The surface that the binder covered on its target, a ketosteroid isomerase-related protein from Mycobacteriales, was formed by two helical stretches and neighbouring loops. It combined a hydrophobic patch of leucine, valine, methionine and phenylalanine with a more polar region containing glutamate, glutamine, arginine and proline. The binder was a 64-residue minibinder with four helices. All structures and binding outcomes described here were predicted computationally, and none was measured.

Target sequence: MSNSSEAAGKWFDILARGAVAEWDGFVDPDFSMHVPLMPGEPETPTLGLEPNRARVGQLWQAWESFEFADTDIHASADDPEVVFATTNSKAKTVWGAPYENRYVIKLRFRDGKLVEHLEFMDPRPVLAAFEGHL

Starting binder sequence: MSSSEDRKELEEKIEILKYLYKQGDKEAFYDLLNKVLVDSGDEFIKLLKEQKDKELMMYSLFGI

In the starting model, binder helix 4 lay on the hydrophobic patch through K54, M57, M58, L61 and F62. Binder helix 3 met target Q58 and Q61, helix 2 met target E50 and P51, and Y21 of helix 1 rested against target E41. Each round introduced one or two substitutions into the template, the best design up to that point. Residues belong to the binder unless marked as the target's.

Round 1 introduced Y30->R in helix 2, where the tyrosine had made no consistent contact with the target. Predicted affinity for the variant went up. R30 lay against target P42 and formed a hydrogen bond with target T44, suggesting that a long, flexible side chain ending in hydrogen-bond donors could engage this loop where the ring had not. Y30->R was carried forward in the template.

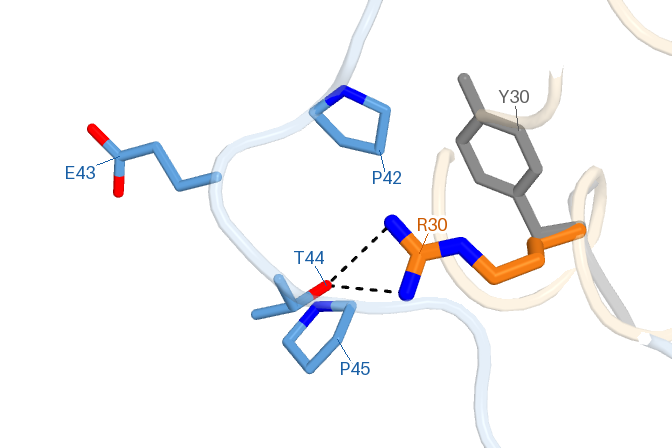
Y30->R is shown with target P42, E43, T44 and P45, with the old side chain in gray, the new one in orange and target residues in blue. In every panel, a dashed line is a polar contact in that particular model; only those that persist from model to model count as bonds in the text.

Round 2 combined V38->W in helix 2 with I64->R at the C terminus. V38 had contacted target E50 and P51, while I64 had only grazed target G40, E41 and P42. Incorporating the pair was predicted to reduce affinity sharply. W38 kept target P51 but lost target E50. R64 hydrogen-bonded to the backbone of target V35, M38 and E41 and formed a salt bridge with target E43, and K26 paired with target E41. The bulk of tryptophan or the cost of desolvating arginine may have outweighed these gains, but the two effects were not separated.

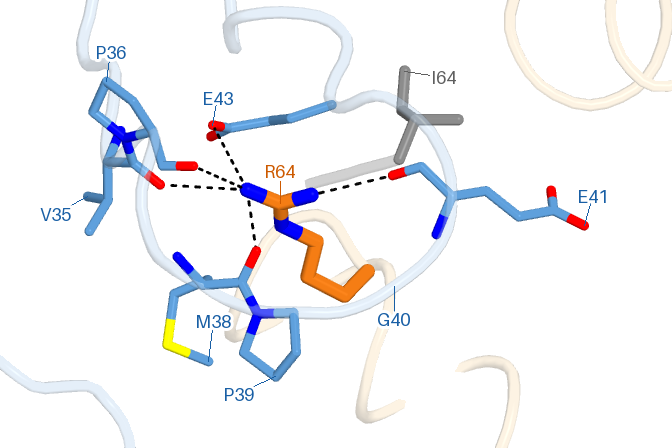
I64->R is shown in an overlay with target V35, M38, P39, E41 and E43.

Round 3 tested K49->I in helix 3, at a position with no stable target contact. In this binder, the substitution greatly reduced predicted binding, and the complex could not be modelled with confidence. No lost contact of K49 explained this, although exchanging a presumably exposed charge for a hydrophobic group may have disturbed the binder's own surface.

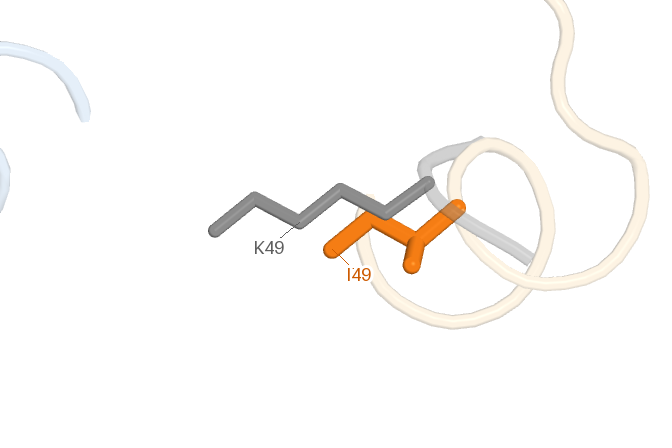
K49->I is shown with no target residue near enough to be drawn.

Round 4 paired D42->S with I45->Y in helix 3. Both original residues had engaged target Q58, D42 by a hydrogen bond and I45 by packing. The pair was computed to strongly disfavor complex formation. S42 made no lasting contact, whereas Y45 spread over target A54, R55 and Q58. Some packing was gained elsewhere, but V38 lost target E50. Serine may have been too short to keep the hydrogen bond, or the ring may have altered how the helices sat.

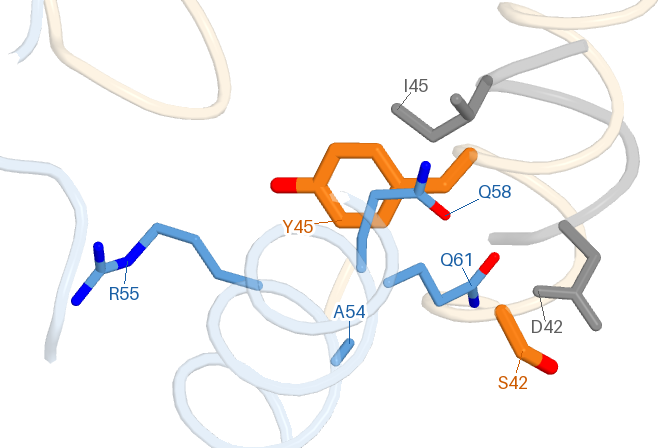
D42->S and I45->Y are shown with target A54, R55, Q58 and Q61.

Round 5 made N34->I in helix 2, where the asparagine had rested on target P51. Predicted affinity fell steeply. I34 still touched that proline, but the binder shifted: K26 and E27 gained contacts along target P39 to P42, while V38 lost target E50, M58 lost target L127, and L61 lost its backbone hydrogen bond to target R55. The branched side chain apparently fitted only at the expense of contacts elsewhere.

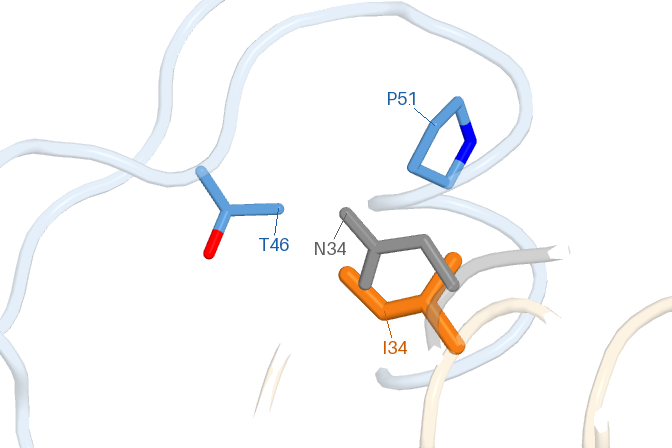
N34->I is shown with target T46 and P51.

Round 6 combined F62->H in helix 4 with I64->K. F62 had nestled among target M38, L59, V126 and F130, and I64 had lightly touched target G40 to P42. Incorporating both was expected to reduce affinity severely. No reliable binding pose emerged. A polar imidazole would plausibly suit that hydrophobic pocket less well than a phenyl ring, though the lysine may also have contributed.

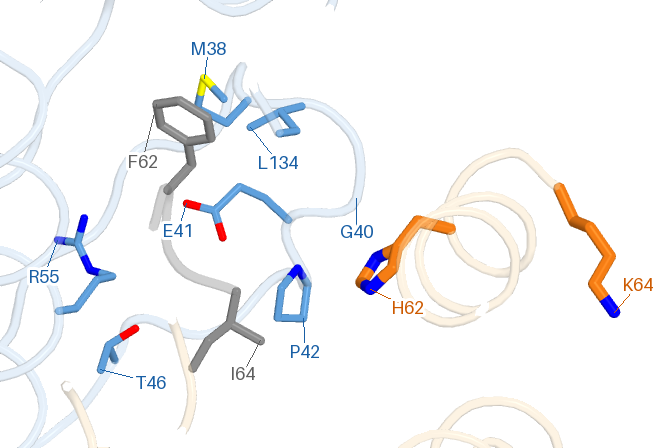
F62->H and I64->K are shown in an overlay with target M38, G40, E41, P42, R55 and L134.

Round 7 applied F62->D alone, replacing the ring that sat against target M38, L59, V126 and F130. In this binder, the substitution reduced modelled binding. The binder adopted a different pose, in which D62 formed salt bridges with target R102 and R124 but lay near the like charge of target D122. Burying a carboxylate in the original pocket was probably too costly, and the new ion pairs did not appear to compensate.

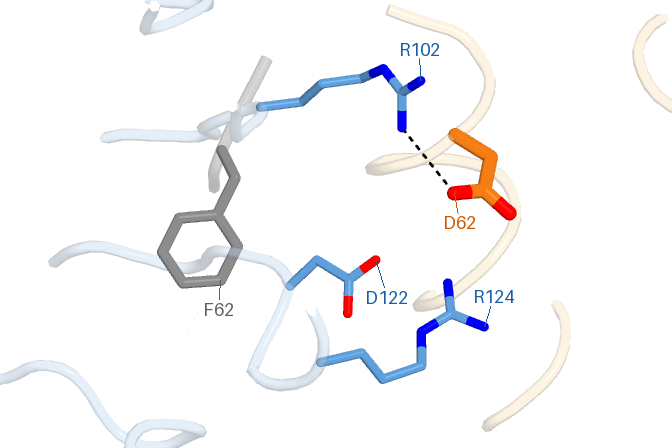
F62->D is shown in an overlay with target R102, D122 and R124.

Round 8 introduced L61->W in helix 4. The leucine had packed against target Q58 and L59, with a backbone hydrogen bond to target R55. The substitution was predicted to disfavor complex formation by a wide margin. W61 kept the packing partners and also reached target A62, W95, F130 and L134, and helix 2 gained contacts, but the backbone hydrogen bond disappeared. The indole may have been too large to let helix 4 seat properly, despite touching more of the target.

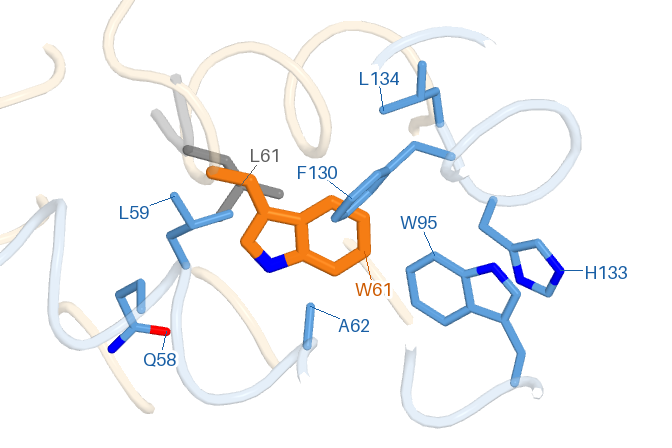
L61->W is shown with target Q58, L59, A62, W95, F130 and L134.

Round 9 joined K54->H with F62->D, both in helix 4. K54 had lain against target L134, and F62 had occupied the hydrophobic pocket. Predicted affinity for the double variant dropped sharply. The pose changed, leaving H54 without a consistent partner and D62 only brushing target R102. The loss exceeded that of F62->D alone, suggesting that the long aliphatic stem of lysine, or its charge, was useful at least in this background.

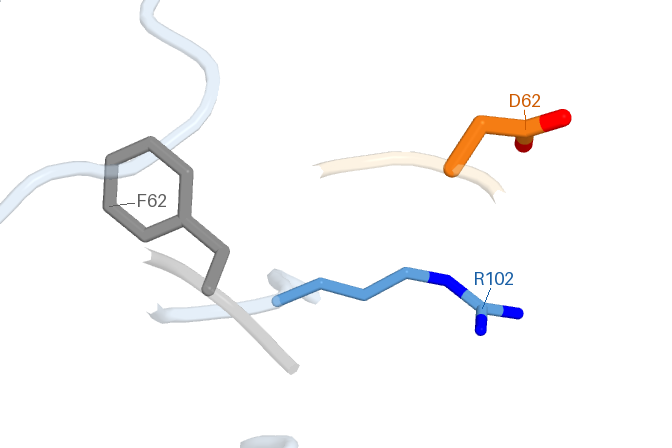
F62->D is shown in an overlay with target R102.

Round 10 tested G41->N in helix 3, where the glycine had made only marginal contact with target Q58. Incorporating asparagine was computed to reduce affinity greatly. N41 packed against target A54, but D42 lost its hydrogen bond to target Q58 and L61 lost target L59. The added side chain may have acted as a wedge where glycine had allowed close approach.

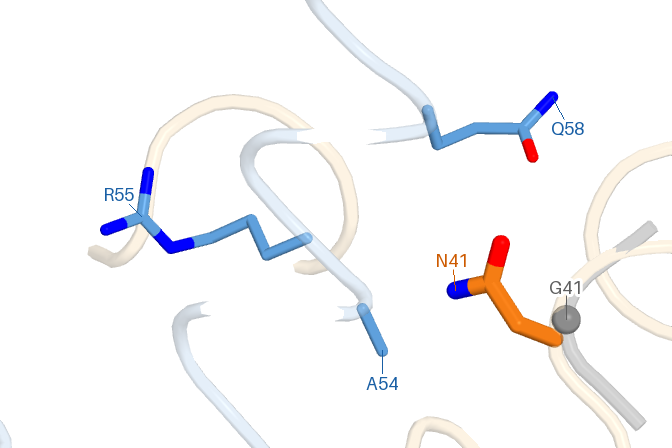
G41->N is shown with target A54, R55 and Q58.

Round 11 combined N34->Y, at the contact with target P51, and F62->I, in the pocket lined by target M38, L59, V126 and F130. In this binder, the pair severely reduced predicted binding, and no dependable pose was obtained. Isoleucine, although hydrophobic, may have filled the pocket poorly, or tyrosine may have crowded the proline. Neither was tested alone.

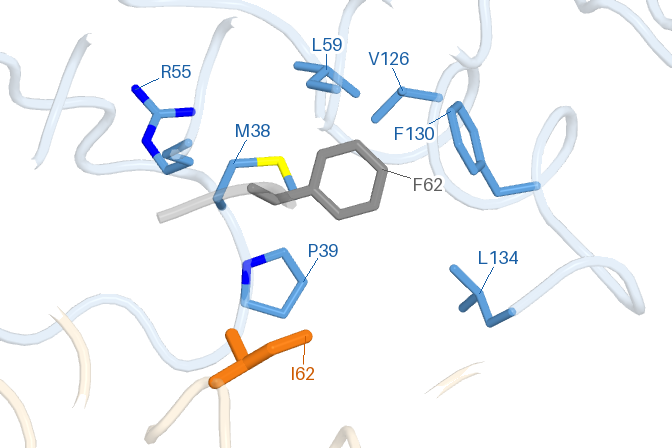
F62->I is shown in an overlay with target M38, L59, V126 and F130.

Round 12 made Y59->A in helix 4, removing a ring that had just reached target G40. The substitution was expected to disfavor complex formation. A59 had no stable contact and L61 lost target L59, although helix 2 gained contacts with target G40, T44 and T46. The tyrosine may have helped to position helix 4 despite its slight direct contact.

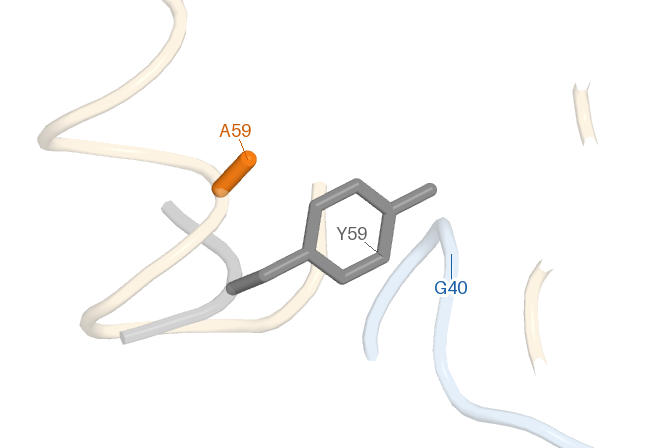
Y59->A is shown with target G40.

Round 13 introduced D42->V at the helix 3 residue that hydrogen-bonded to target Q58. Predicted affinity went down. V42 merely grazed that glutamine, and no other contact changed. Because a valine side chain cannot accept a hydrogen bond from an amide, the result pointed fairly directly to the value of this polar interaction, in agreement with rounds 4 and 10.

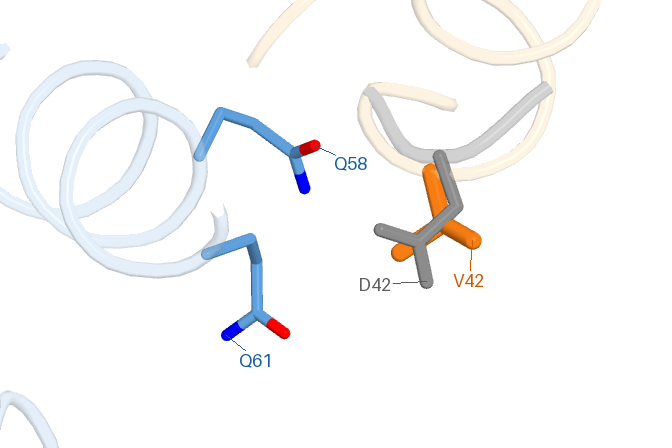
D42->V is shown with target Q58 and Q61.

Round 14 paired K26->Y in helix 2 with I64->A. K26 had lacked a consistent partner, and I64 had skimmed target G40 to P42. Incorporating the pair was predicted to boost affinity. Y26 packed against target E41 and P42, while A64 made no lasting contact. Y21 and Y59 both gained hydrogen bonds to the backbone of target E41, and Y21 also packed against it, although R30 lost its hydrogen bond to target T44. The new ring may have offered the loop a flat surface, and the smaller terminal residue may have made room, but their contributions were not isolated. Both substitutions joined Y30->R in the template.

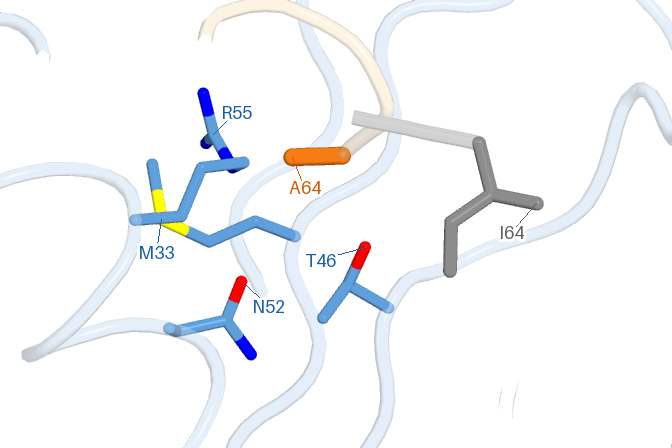
I64->A is shown in an overlay with target M33, T46, N52 and R55.

Round 15 tested S60->A in helix 4, where the serine had lightly touched target R55. In this binder, the substitution left predicted binding essentially unaltered. A60 made the same glancing contact, so the hydroxyl seemed to contribute little. The template retained serine.

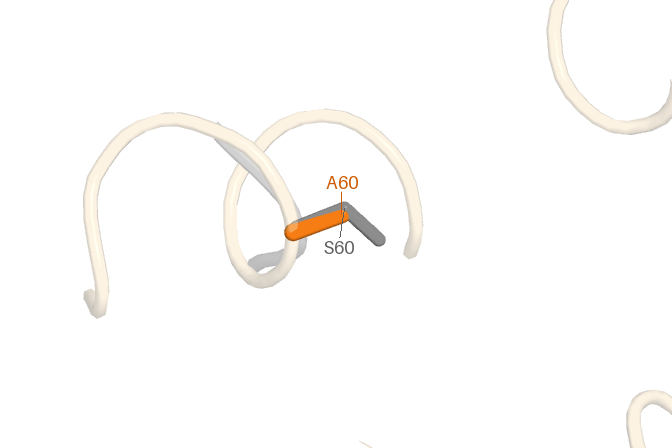
S60->A is shown with no target residue drawn.

Round 16 introduced D53->Y in the loop before helix 4, where the aspartate had no regular contact with the target. The substitution was computed to disfavor complex formation strongly. The binder took a different pose, yet Y53 had no regular contact either, so its contacts did not explain the result. One possibility was that aspartate, which often caps the start of a helix, had supported the binder's local structure.

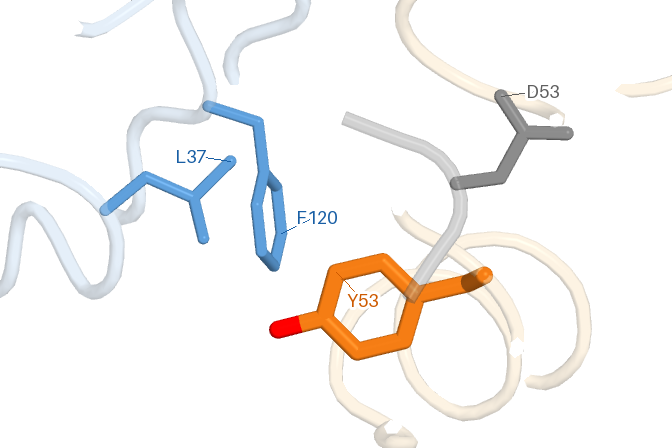
D53->Y is shown in an overlay with target L37 and F120.

Round 17 combined K8->E in helix 1 with K49->I in helix 3. Neither lysine had consistently touched the target. Predicted affinity fell far below that of the template. E8 remained without a partner, while I49 packed against target F120 in a different pose, suggesting that the new hydrophobic group had encouraged a competing arrangement. K49->I alone had caused a large predicted loss on the earlier template, and the effect of K8->E remained unknown.

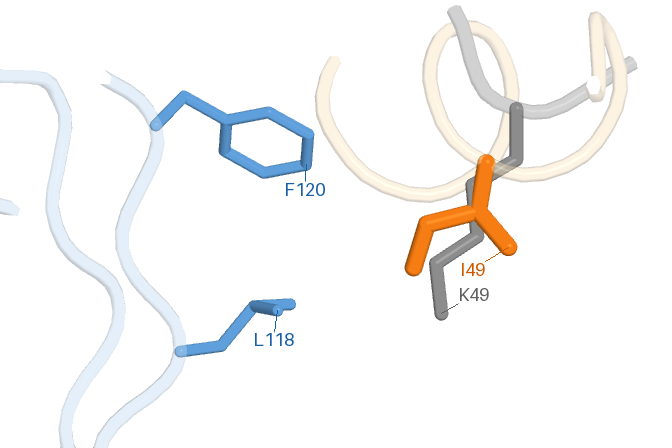
K49->I is shown in an overlay with target L118 and F120.

Round 18 paired R30->K in helix 2 with K54->L in helix 4. In this template R30 had only brushed target P42 and T46, while K54 had rested on target L134. Incorporating both was expected to reduce affinity drastically, and the binder could not be placed with confidence. Loss of the guanidinium group at position 30 or of the charge at position 54 could have been responsible, but no reliable contacts were available to distinguish them.

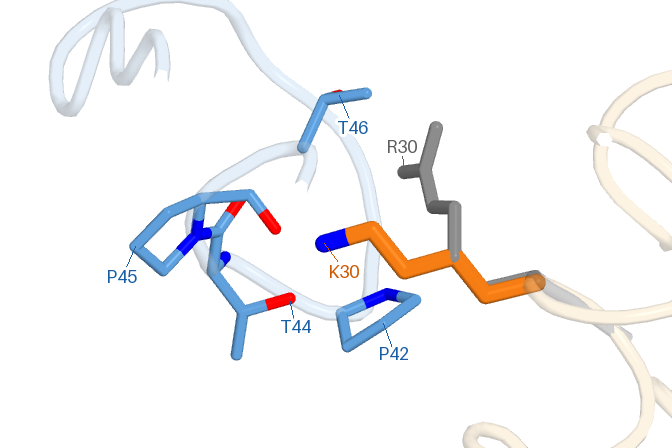
R30->K is shown in an overlay with target P42, T44, P45 and T46.

The best design overall was that of round 14, carrying K26->Y, Y30->R and I64->A. Its predicted binding was far better than that of the starting design, and its interface was modelled with confidence.

Final binder sequence: MSSSEDRKELEEKIEILKYLYKQGDYEAFRDLLNKVLVDSGDEFIKLLKEQKDKELMMYSLFGA

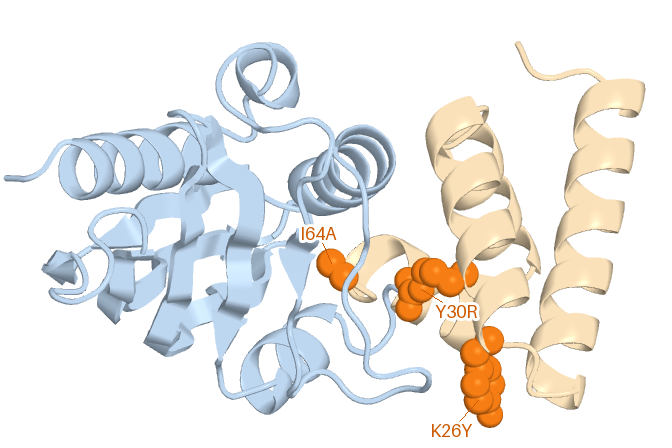
The whole final complex is shown with the target in pale blue, the binder in pale orange and the side chains that differ from the start as orange spheres.

Taken together, the predictions favored a closely fitted hydrophobic face on helix 4: phenylalanine at binder position 62 for target M38, L59, V126 and F130, leucine at 61 for target Q58, L59 and F130, and K54, M57 and M58 around target L134. On helix 3 they favored a hydrogen-bond acceptor, D42, facing target Q58 and Q61, with glycine at 41 and isoleucine at 45. The compact N34 and V38 suited the surface at target E50 and P51. The predicted gains arose along the target loop around E41 and P42, where the preferred design had tyrosines at 21, 26 and 59 for packing or hydrogen bonds to the backbone, arginine at 30 and a small residue at 64. The predictions disfavored designs with polar or charged residues at 62, added bulk at 38, 41, 45 or 61, or hydrophobic replacements for N34, D42, K49 and D53. Additional contacts generally brought no predicted benefit when they displaced the existing ones on the target's helices.